# Shaping a minibinder against a Chromatiaceae transcriptional regulator

The target is a transcriptional regulator from Chromatiaceae, or possibly one domain of it: MNRTAVIRVERGRDAALSDLRARFLMAWKTGNYQGEVFVFESPKALFQVLTPERWELIECLHGVGALDAAALAAALRREGQYVDADCQALLEAGLIERDGVGRWCVPFAEIRADFALRGAA

The starting design is an 89-residue minibinder: LKELLKKPAKDMTLNEAIELYNEIQKIQRMPRFTKENFELIKEILIALAGFLYPDPKEAKEFIEEVKNYPLEELEKFFKEKYGFDLDIN

Predicted starting complex, target first:
């Protein structure tokens, strides 16, 4: 019943599209929840979104549960304006959501990251 | 969602296609799988057929496969796989 996320880095548009096509077809053919996916075009793009501070934010929400902005900032011991900016960035990335009463939450029981560094191009 | 489904597959960005994939995943995770949700999945796949299959012949065949998929077969599949009945009506 739990939602899961896989973060992937796919260099080049064609590789990313090929991976996504395979995921659509697997979902259709099996009818099974395969997990939600989030694709970045490079490790640099990934780390620009998922900074160490934003990972700590995700870990806090995942461990504690849903928190409003003030409670989250207090739990992280950070200024509210920086927490708000990080939450907006993570919301746009799809890694956190608002619950029915407007609190921030991590909707995934598991988040996996799967990427590789290729040799010299 | 409905605005994305009206967009030609050729004009769809990678991020928009990921969004549609994740919508299918959210539907497939629901404890109750309704006829309305199944028709939404079909609608998504048909809209993306040209993205999923760049060869127009294969895209056409896929569209016919999706359009003709019987609800009775899906109901049996979900009962066997997830232990719940599809809400057909």

The site includes a target helix that presents nonpolar Ala16, Leu17, Leu20, Phe24, Leu25 and Trp28, bordered by arginines. A loop from Gly31 to Gly35 leads into a strand from Glu36 to Val39, with the target's Met1 and Arg3 nearby. The binder meets this surface mainly through helices 2 and 3.

All structures and outcomes here are computed predictions, and none reflects a measured affinity. Each binder mutant is made from the running best and compared with it.

## The target's strand, loop and helix end

What happens when Asn22Phe puts an aromatic ring on the binder's helix 2?

The mutant comes out far behind the starting design in the prediction. Asn22 lies against the target's Glu36 and hydrogen-bonds to the backbone of Val37. The mutant cannot be placed reliably, so crowding of the strand by the ring is only a possible explanation.

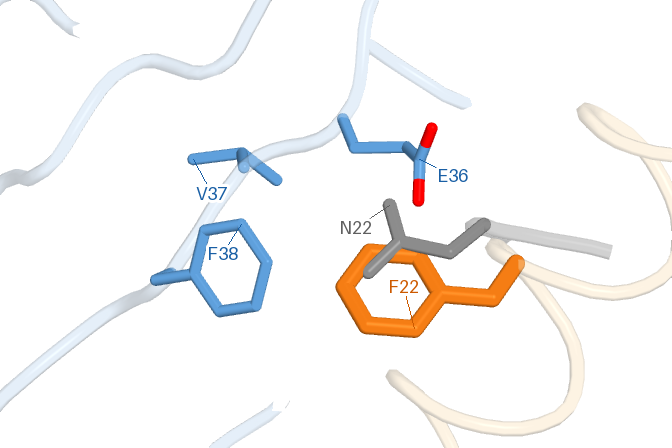
Asn22Phe beside the target's Glu36, Val37 and Phe38, with the old side chain gray, the new one orange and target residues blue. Here and below, any dashes link polar atoms that lie close in one sampled model; some don't hold up in repeat predictions, and the text doesn't count them.

What do Gln25His and Arg29Met do further along helix 2?

Together they come out far behind, with no dependable pose. Gln25 hydrogen-bonds to the target backbone at Gln34 and Gly35, and Arg29 does so at Met1. The replacements may be unable to reproduce these polar contacts, but their effects cannot be separated here.

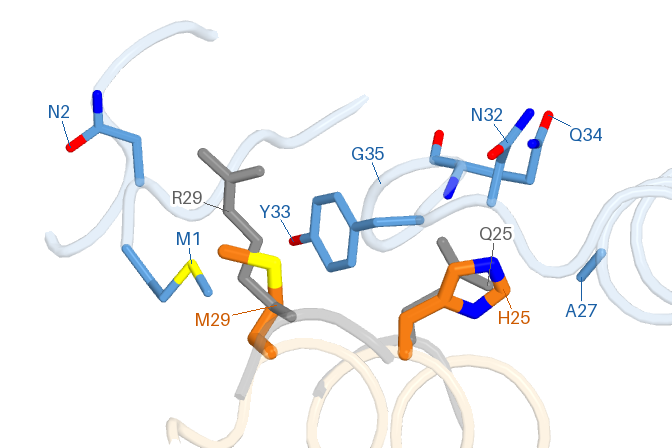
Gln25His and Arg29Met near the target's Met1 and Asn32 to Gly35.

How do Tyr53Trp, in a loop, and Phe62Gln, in helix 4, fare together?

They come out behind the start. Both original residues rest on the target's Leu25. Trp53 keeps that contact and reaches the target's Phe24, but Gln62 only grazes Leu25, and the binder's Phe38 leaves the target's Trp28. Lost nonpolar cover may be the cost, though neither mutation is tested alone.

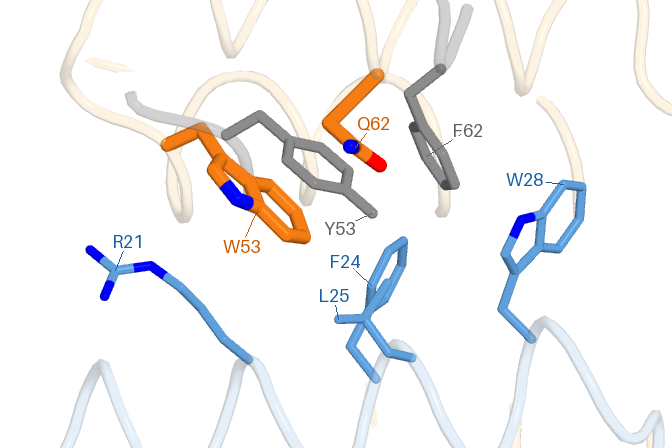
Tyr53Trp and Phe62Gln with the target's Arg21, Phe24, Leu25 and Trp28.

How does Asn22Leu do beside the target's strand?

It comes out ahead in the prediction and becomes the running best. Leu22 still lies against the target's Glu36 but gives up the hydrogen bond to Val37. The binder's Arg29 trades its hydrogen bond to the target's Met1 for a salt bridge with Glu36, and the binder's Lys26 is no longer close to the target's like-charged Arg3. Better charge pairing may explain the gain.

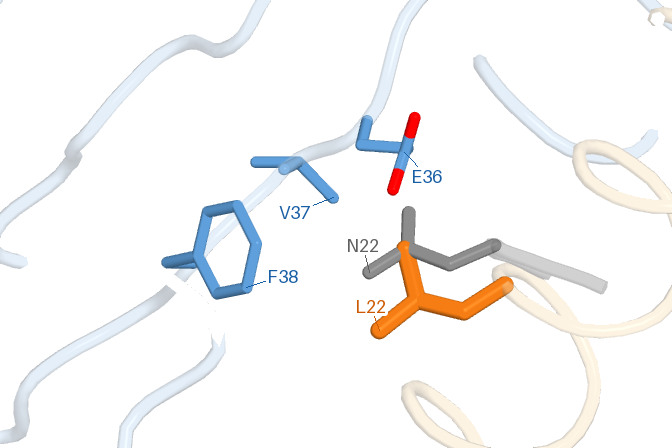
Asn22Leu alongside the target's Glu36, Val37 and Phe38.

What follows from pairing Ile18Val with Gln28Leu on helix 2?

This mutant comes out ahead, and both mutations are kept. Val18 holds on to the target's Leu20 but, in this model, not Val39. Leu28 loses glutamine's hydrogen bond to the backbone of the target's Ala27 and lies along Gly31, Asn32 and Tyr33. A nonpolar side chain may suit that loop, although either mutation could be responsible.

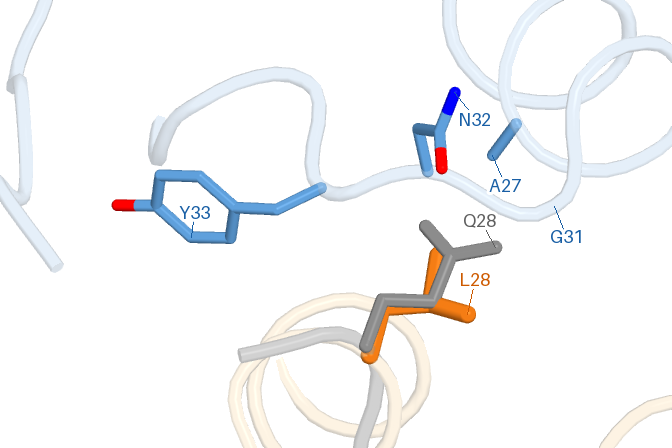
Gln28Leu against the target's Ala27, Gly31, Asn32 and Tyr33.

What if Phe38Arg places a charge on helix 3?

The prediction puts it far behind the running best and finds no trustworthy pose. The binder's Phe38 sits against the target's Trp28, and a flexible, charged arginine is probably a poor substitute for that aromatic contact.

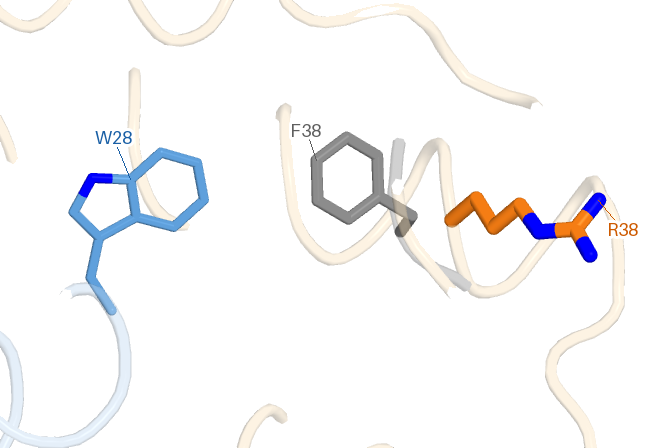
Phe38Arg next to the target's Trp28.

## The target helix from Ala16 to Phe24

Where do Leu14Arg, in helix 2, and Ile44Met, in helix 3, leave the design?

It comes out far behind, and its position on the target is uncertain. Leu14 covers the target's Ala16, whereas Ile44 only brushes Phe24. A charge at a nonpolar patch is a plausible cause, but the methionine may contribute too.

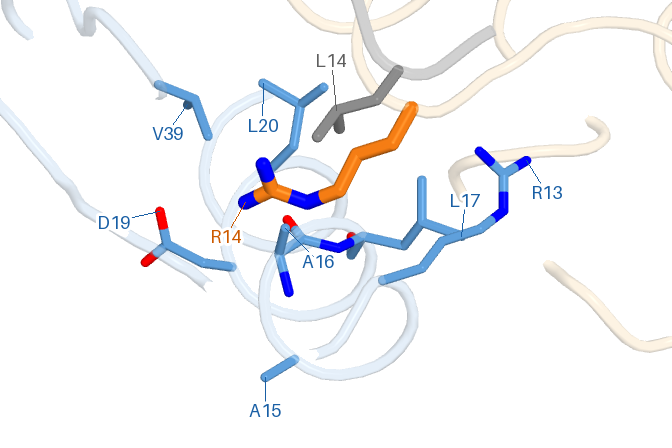
Leu14Arg, laid onto the earlier design's pose, near the target's Arg13, Ala16, Leu17 and Leu20.

What does the extra bulk of Ala17Leu do on helix 2?

The mutant comes out ahead and takes over as the running best. Like the alanine, the new leucine only skims the target's Leu20 and Phe24, now brushing the target's Leu17 as well. The benefit may be indirect: the binder's Leu20, Phe51 and Leu52 gain contacts with the target's Phe24, Arg21 and Leu25, respectively, though Leu52 loses a backbone hydrogen bond to Arg21.

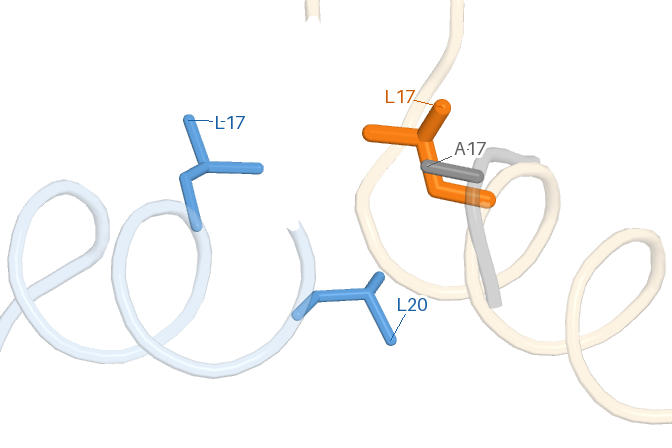
Ala17Leu facing the target's Leu17 and Leu20.

How does Leu20Phe fare one turn further along?

It comes out behind in the prediction. Either side chain touches the target's Phe24, but with the ring in place the binder's Leu45 loses its own contact with Phe24. The larger residue may displace a useful neighbour without adding a partner.

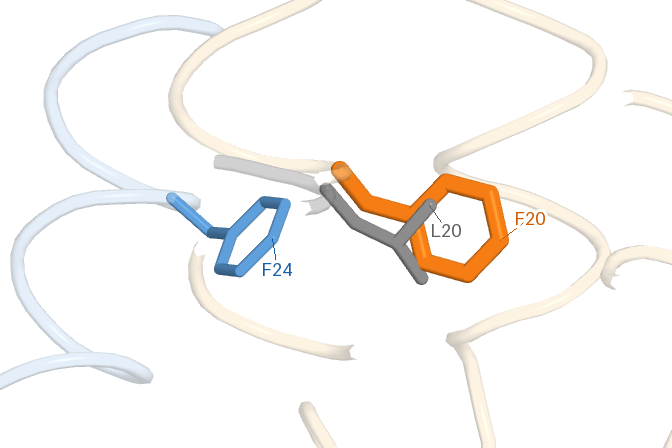
Leu20Phe beside the target's Phe24.

What happens when Val18Asp brings an acid to helix 2?

This mutant comes out far behind. In the running best, Val18 touches the target's Leu20 and Val39. Asp18 keeps Leu20 and forms a salt bridge with the target's Arg23, but it drops Val39, and the binder's Tyr21 loses the target's Leu20 and Val37. The charge pair apparently cannot repay the disturbed nonpolar packing.

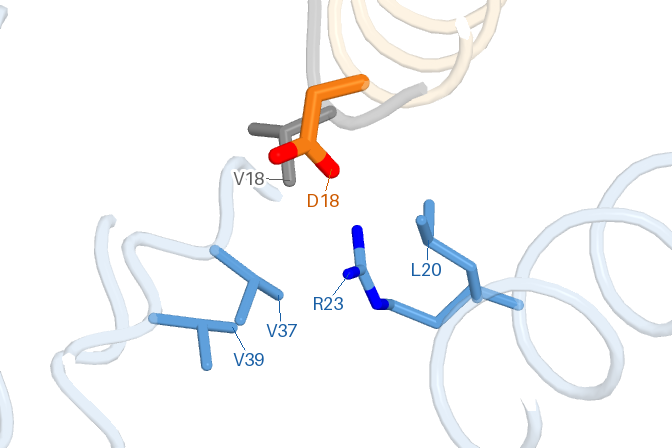
Val18Asp among the target's Leu20, Arg23, Val37 and Val39.

What comes of combining Leu14Ile, Phe51Leu and Lys81His, on helices 2, 3 and 5?

The trio comes out ahead, and all three are carried forward. Where Leu14 touches only the target's Ala16, Ile14 also reaches Leu17, Leu20 and Val39. Leu51 covers less than phenylalanine but keeps the target's Leu17 and a backbone hydrogen bond to Arg21. His81 gives up lysine's hydrogen bonds to the target's Gly31 and Asn32. The wider packing of Ile14 is a plausible source of the gain, though no mutant isolates it.

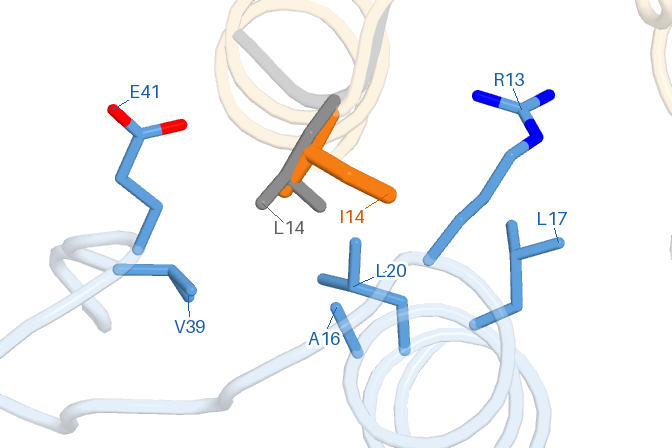
Leu14Ile with target residues including Ala16, Leu17, Leu20 and Val39.

## Around the target's arginines

What does reversing a charge with Arg29Glu do on helix 2?

The design comes out far behind in the prediction. Both residues lie against the target's Met1, Arg3 and Tyr33. Glutamate removes the like-charge pairing with Arg3, but it also forfeits the salt bridge to the target's Glu36, which appears to matter more.

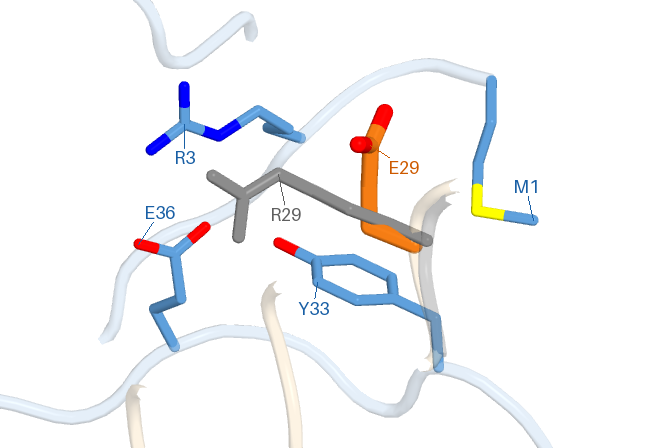
Arg29Glu near the target's Met1, Arg3, Tyr33 and Glu36.

How does Leu52Phe fare on helix 3?

It comes out about level, so Leu52 stays. Phenylalanine touches the same target residues, Arg21, Phe24 and Leu25, and keeps the backbone hydrogen bond to Arg21. The binder's Phe77 picks up the target's Thr30 and Gly31 while the binder's Tyr53 loses Leu25, shifts that may cancel.

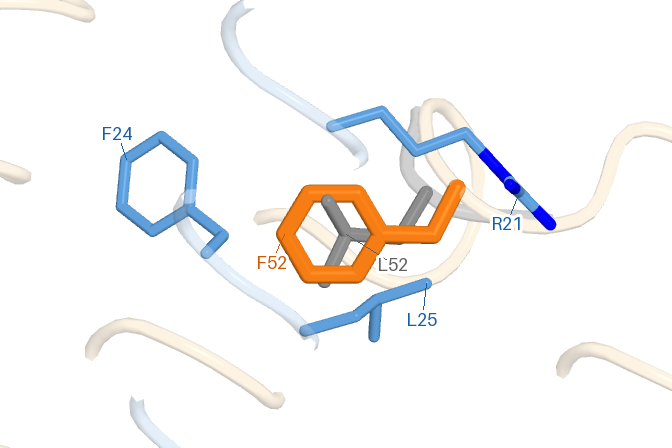
Leu52Phe over the target's Arg21, Phe24 and Leu25.

What about Lys10Arg, in a binder loop?

The prediction is essentially unchanged, and the running best keeps its lysine. Both side chains are positive and only graze the target's Arg13, so the swap seems to offer the target little that is new.

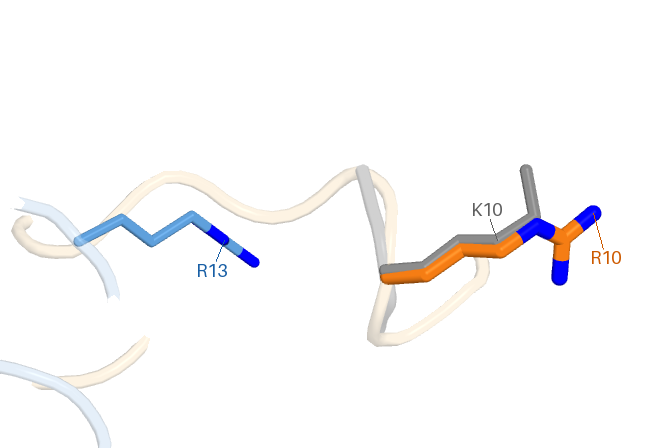
Lys10Arg near the target's Arg13.

What happens when Tyr21Ser shortens a side chain on helix 2?

The mutant comes out behind. Tyr21 spans the target's Arg23, Phe24 and Val37 and hydrogen-bonds to the backbone of Gly35. Serine retains only Phe24, and the binder's Gln25 also loses its bond to Gly35. Despite its hydroxyl, serine is probably too short to link the target's helix and strand.

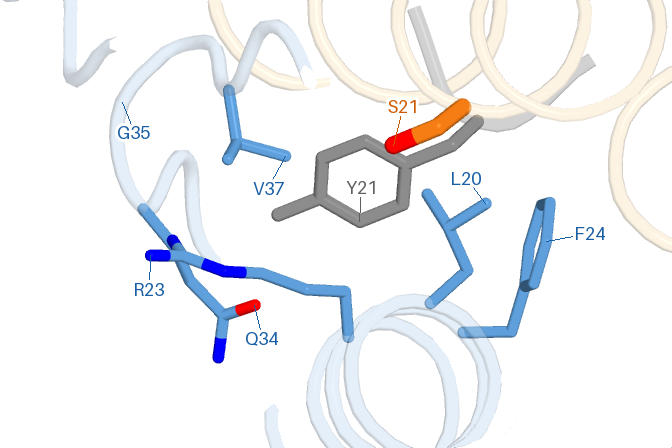
Tyr21Ser with target residues including Arg23, Phe24, Gly35 and Val37.

Where does Arg29Pro land?

It comes out far behind the running best. Proline still touches the target's Met1 and Tyr33, but loses Arg3 and the salt bridge to Glu36. It may also distort helix 2, although the missing salt bridge is a feature it shares with Arg29Glu.

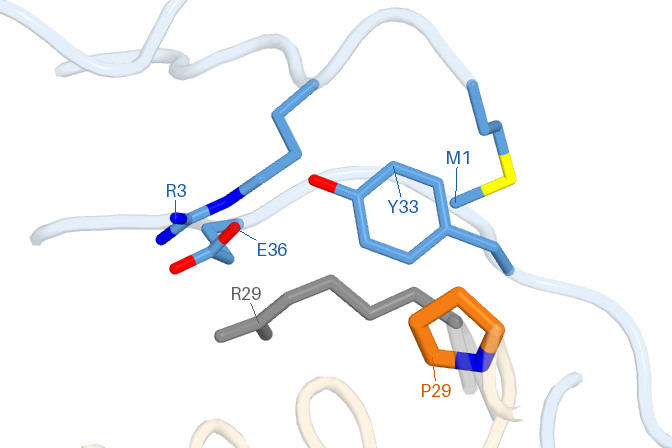
Arg29Pro beside the target's Met1, Arg3, Tyr33 and Glu36.

## Across the target's helix and loop

How do Leu28Asn, Leu52Asp and Tyr69Leu act together?

They come out behind, with the binder in a different pose. Asn28 leaves the target's loop to touch Ala27 and hydrogen-bond to Trp28. Asp52 forms a salt bridge with the target's Arg21 but abandons Phe24 and Leu25, and Leu69, in a binder loop, loses tyrosine's contact with Trp28. Reduced nonpolar packing may be the cause, but no single mutation can be blamed.

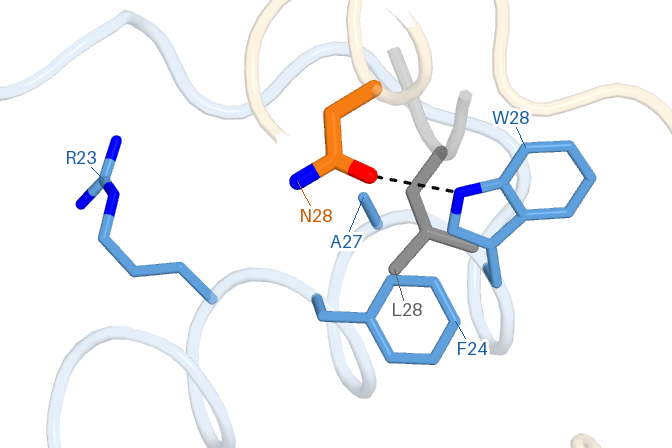
Leu28Asn, with the old binder laid onto the new pose, near the target's Arg23, Phe24, Ala27 and Trp28.

What if the loop mutation Met12Trp accompanies Gln25His?

The pair comes out far behind, and the model settles on no reliable arrangement. Met12 makes a backbone hydrogen bond to the target's Arg13, while Gln25 bonds to the target backbone at Gln34 and Gly35. Both mutants carrying His25 fall far behind, which casts suspicion on it, though it is never tested alone.

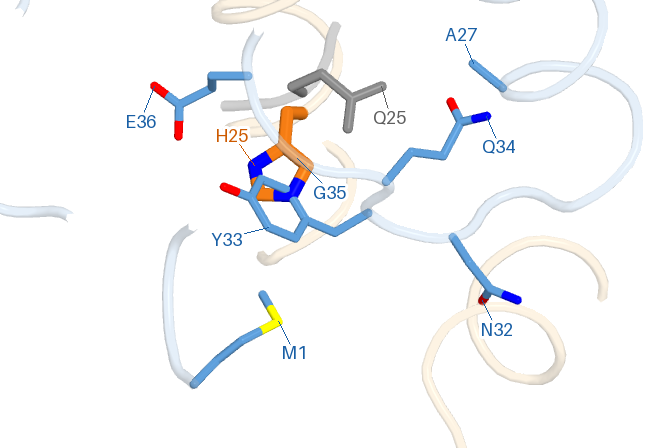
Gln25His, laid onto the earlier design's pose, by the target's Tyr33, Gln34, Gly35 and Glu36.

What does Leu17Ile change on helix 2?

The mutant comes out about even with the running best and is not kept. Ile17 rests on the target's Leu20 and Phe24, which leucine only skims. Meanwhile the binder's Ile14 loses the target's Leu20, and the binder's Leu20 loses Phe24, so the packing seems merely redistributed.

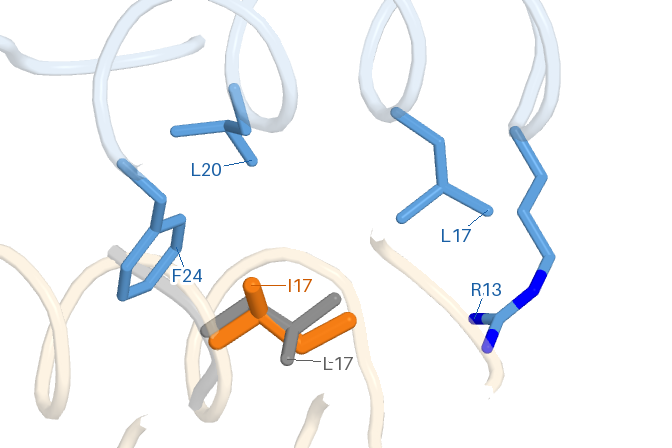
Leu17Ile facing the target's Arg13, Leu17, Leu20 and Phe24.

## The whole interface

The overall best carries Leu14Ile, Ala17Leu, Ile18Val, Asn22Leu, Gln28Leu, Phe51Leu and Lys81His. It comes out far ahead of the start, with a confidently predicted interface.

Its sequence is: LKELLKKPAKDMTINELVELYLEIQKILRMPRFTKENFELIKEILIALAGLLYPDPKEAKEFIEEVKNYPLEELEKFFKEHYGFDLDIN

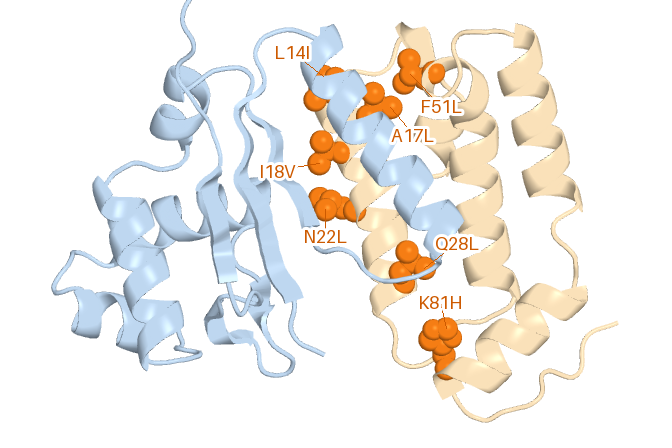
The final complex, with the target pale blue, the binder pale orange and side chains that differ from the start as orange spheres.

The predictions favor nonpolar cover along the target's helix. Aliphatic binder residues at 14, 17, 18 and 51 gather around the target's Leu17 and Leu20. The binder's Leu20, Ile24, Leu45, Leu48 and Leu52 surround the target's Phe24, and aromatic rings at binder positions 38, 62 and 69 meet Trp28. Isoleucine at 17 and phenylalanine at 52 serve about as well as leucine.

Along the target's loop and strand, they favor binder leucines at 22 and 28 beside a few well-placed polar groups: Tyr21 and Gln25 to hydrogen-bond to the target backbone, and Arg29 to pair with the target's Glu36.

They disfavor phenylalanine at binder positions 20 and 22, serine at 21, loss of Arg29 and probably histidine at 25. Charges on the nonpolar face also come out behind, alone at 18 and 38 and in combination at 14 and 52, even where a new salt bridge forms.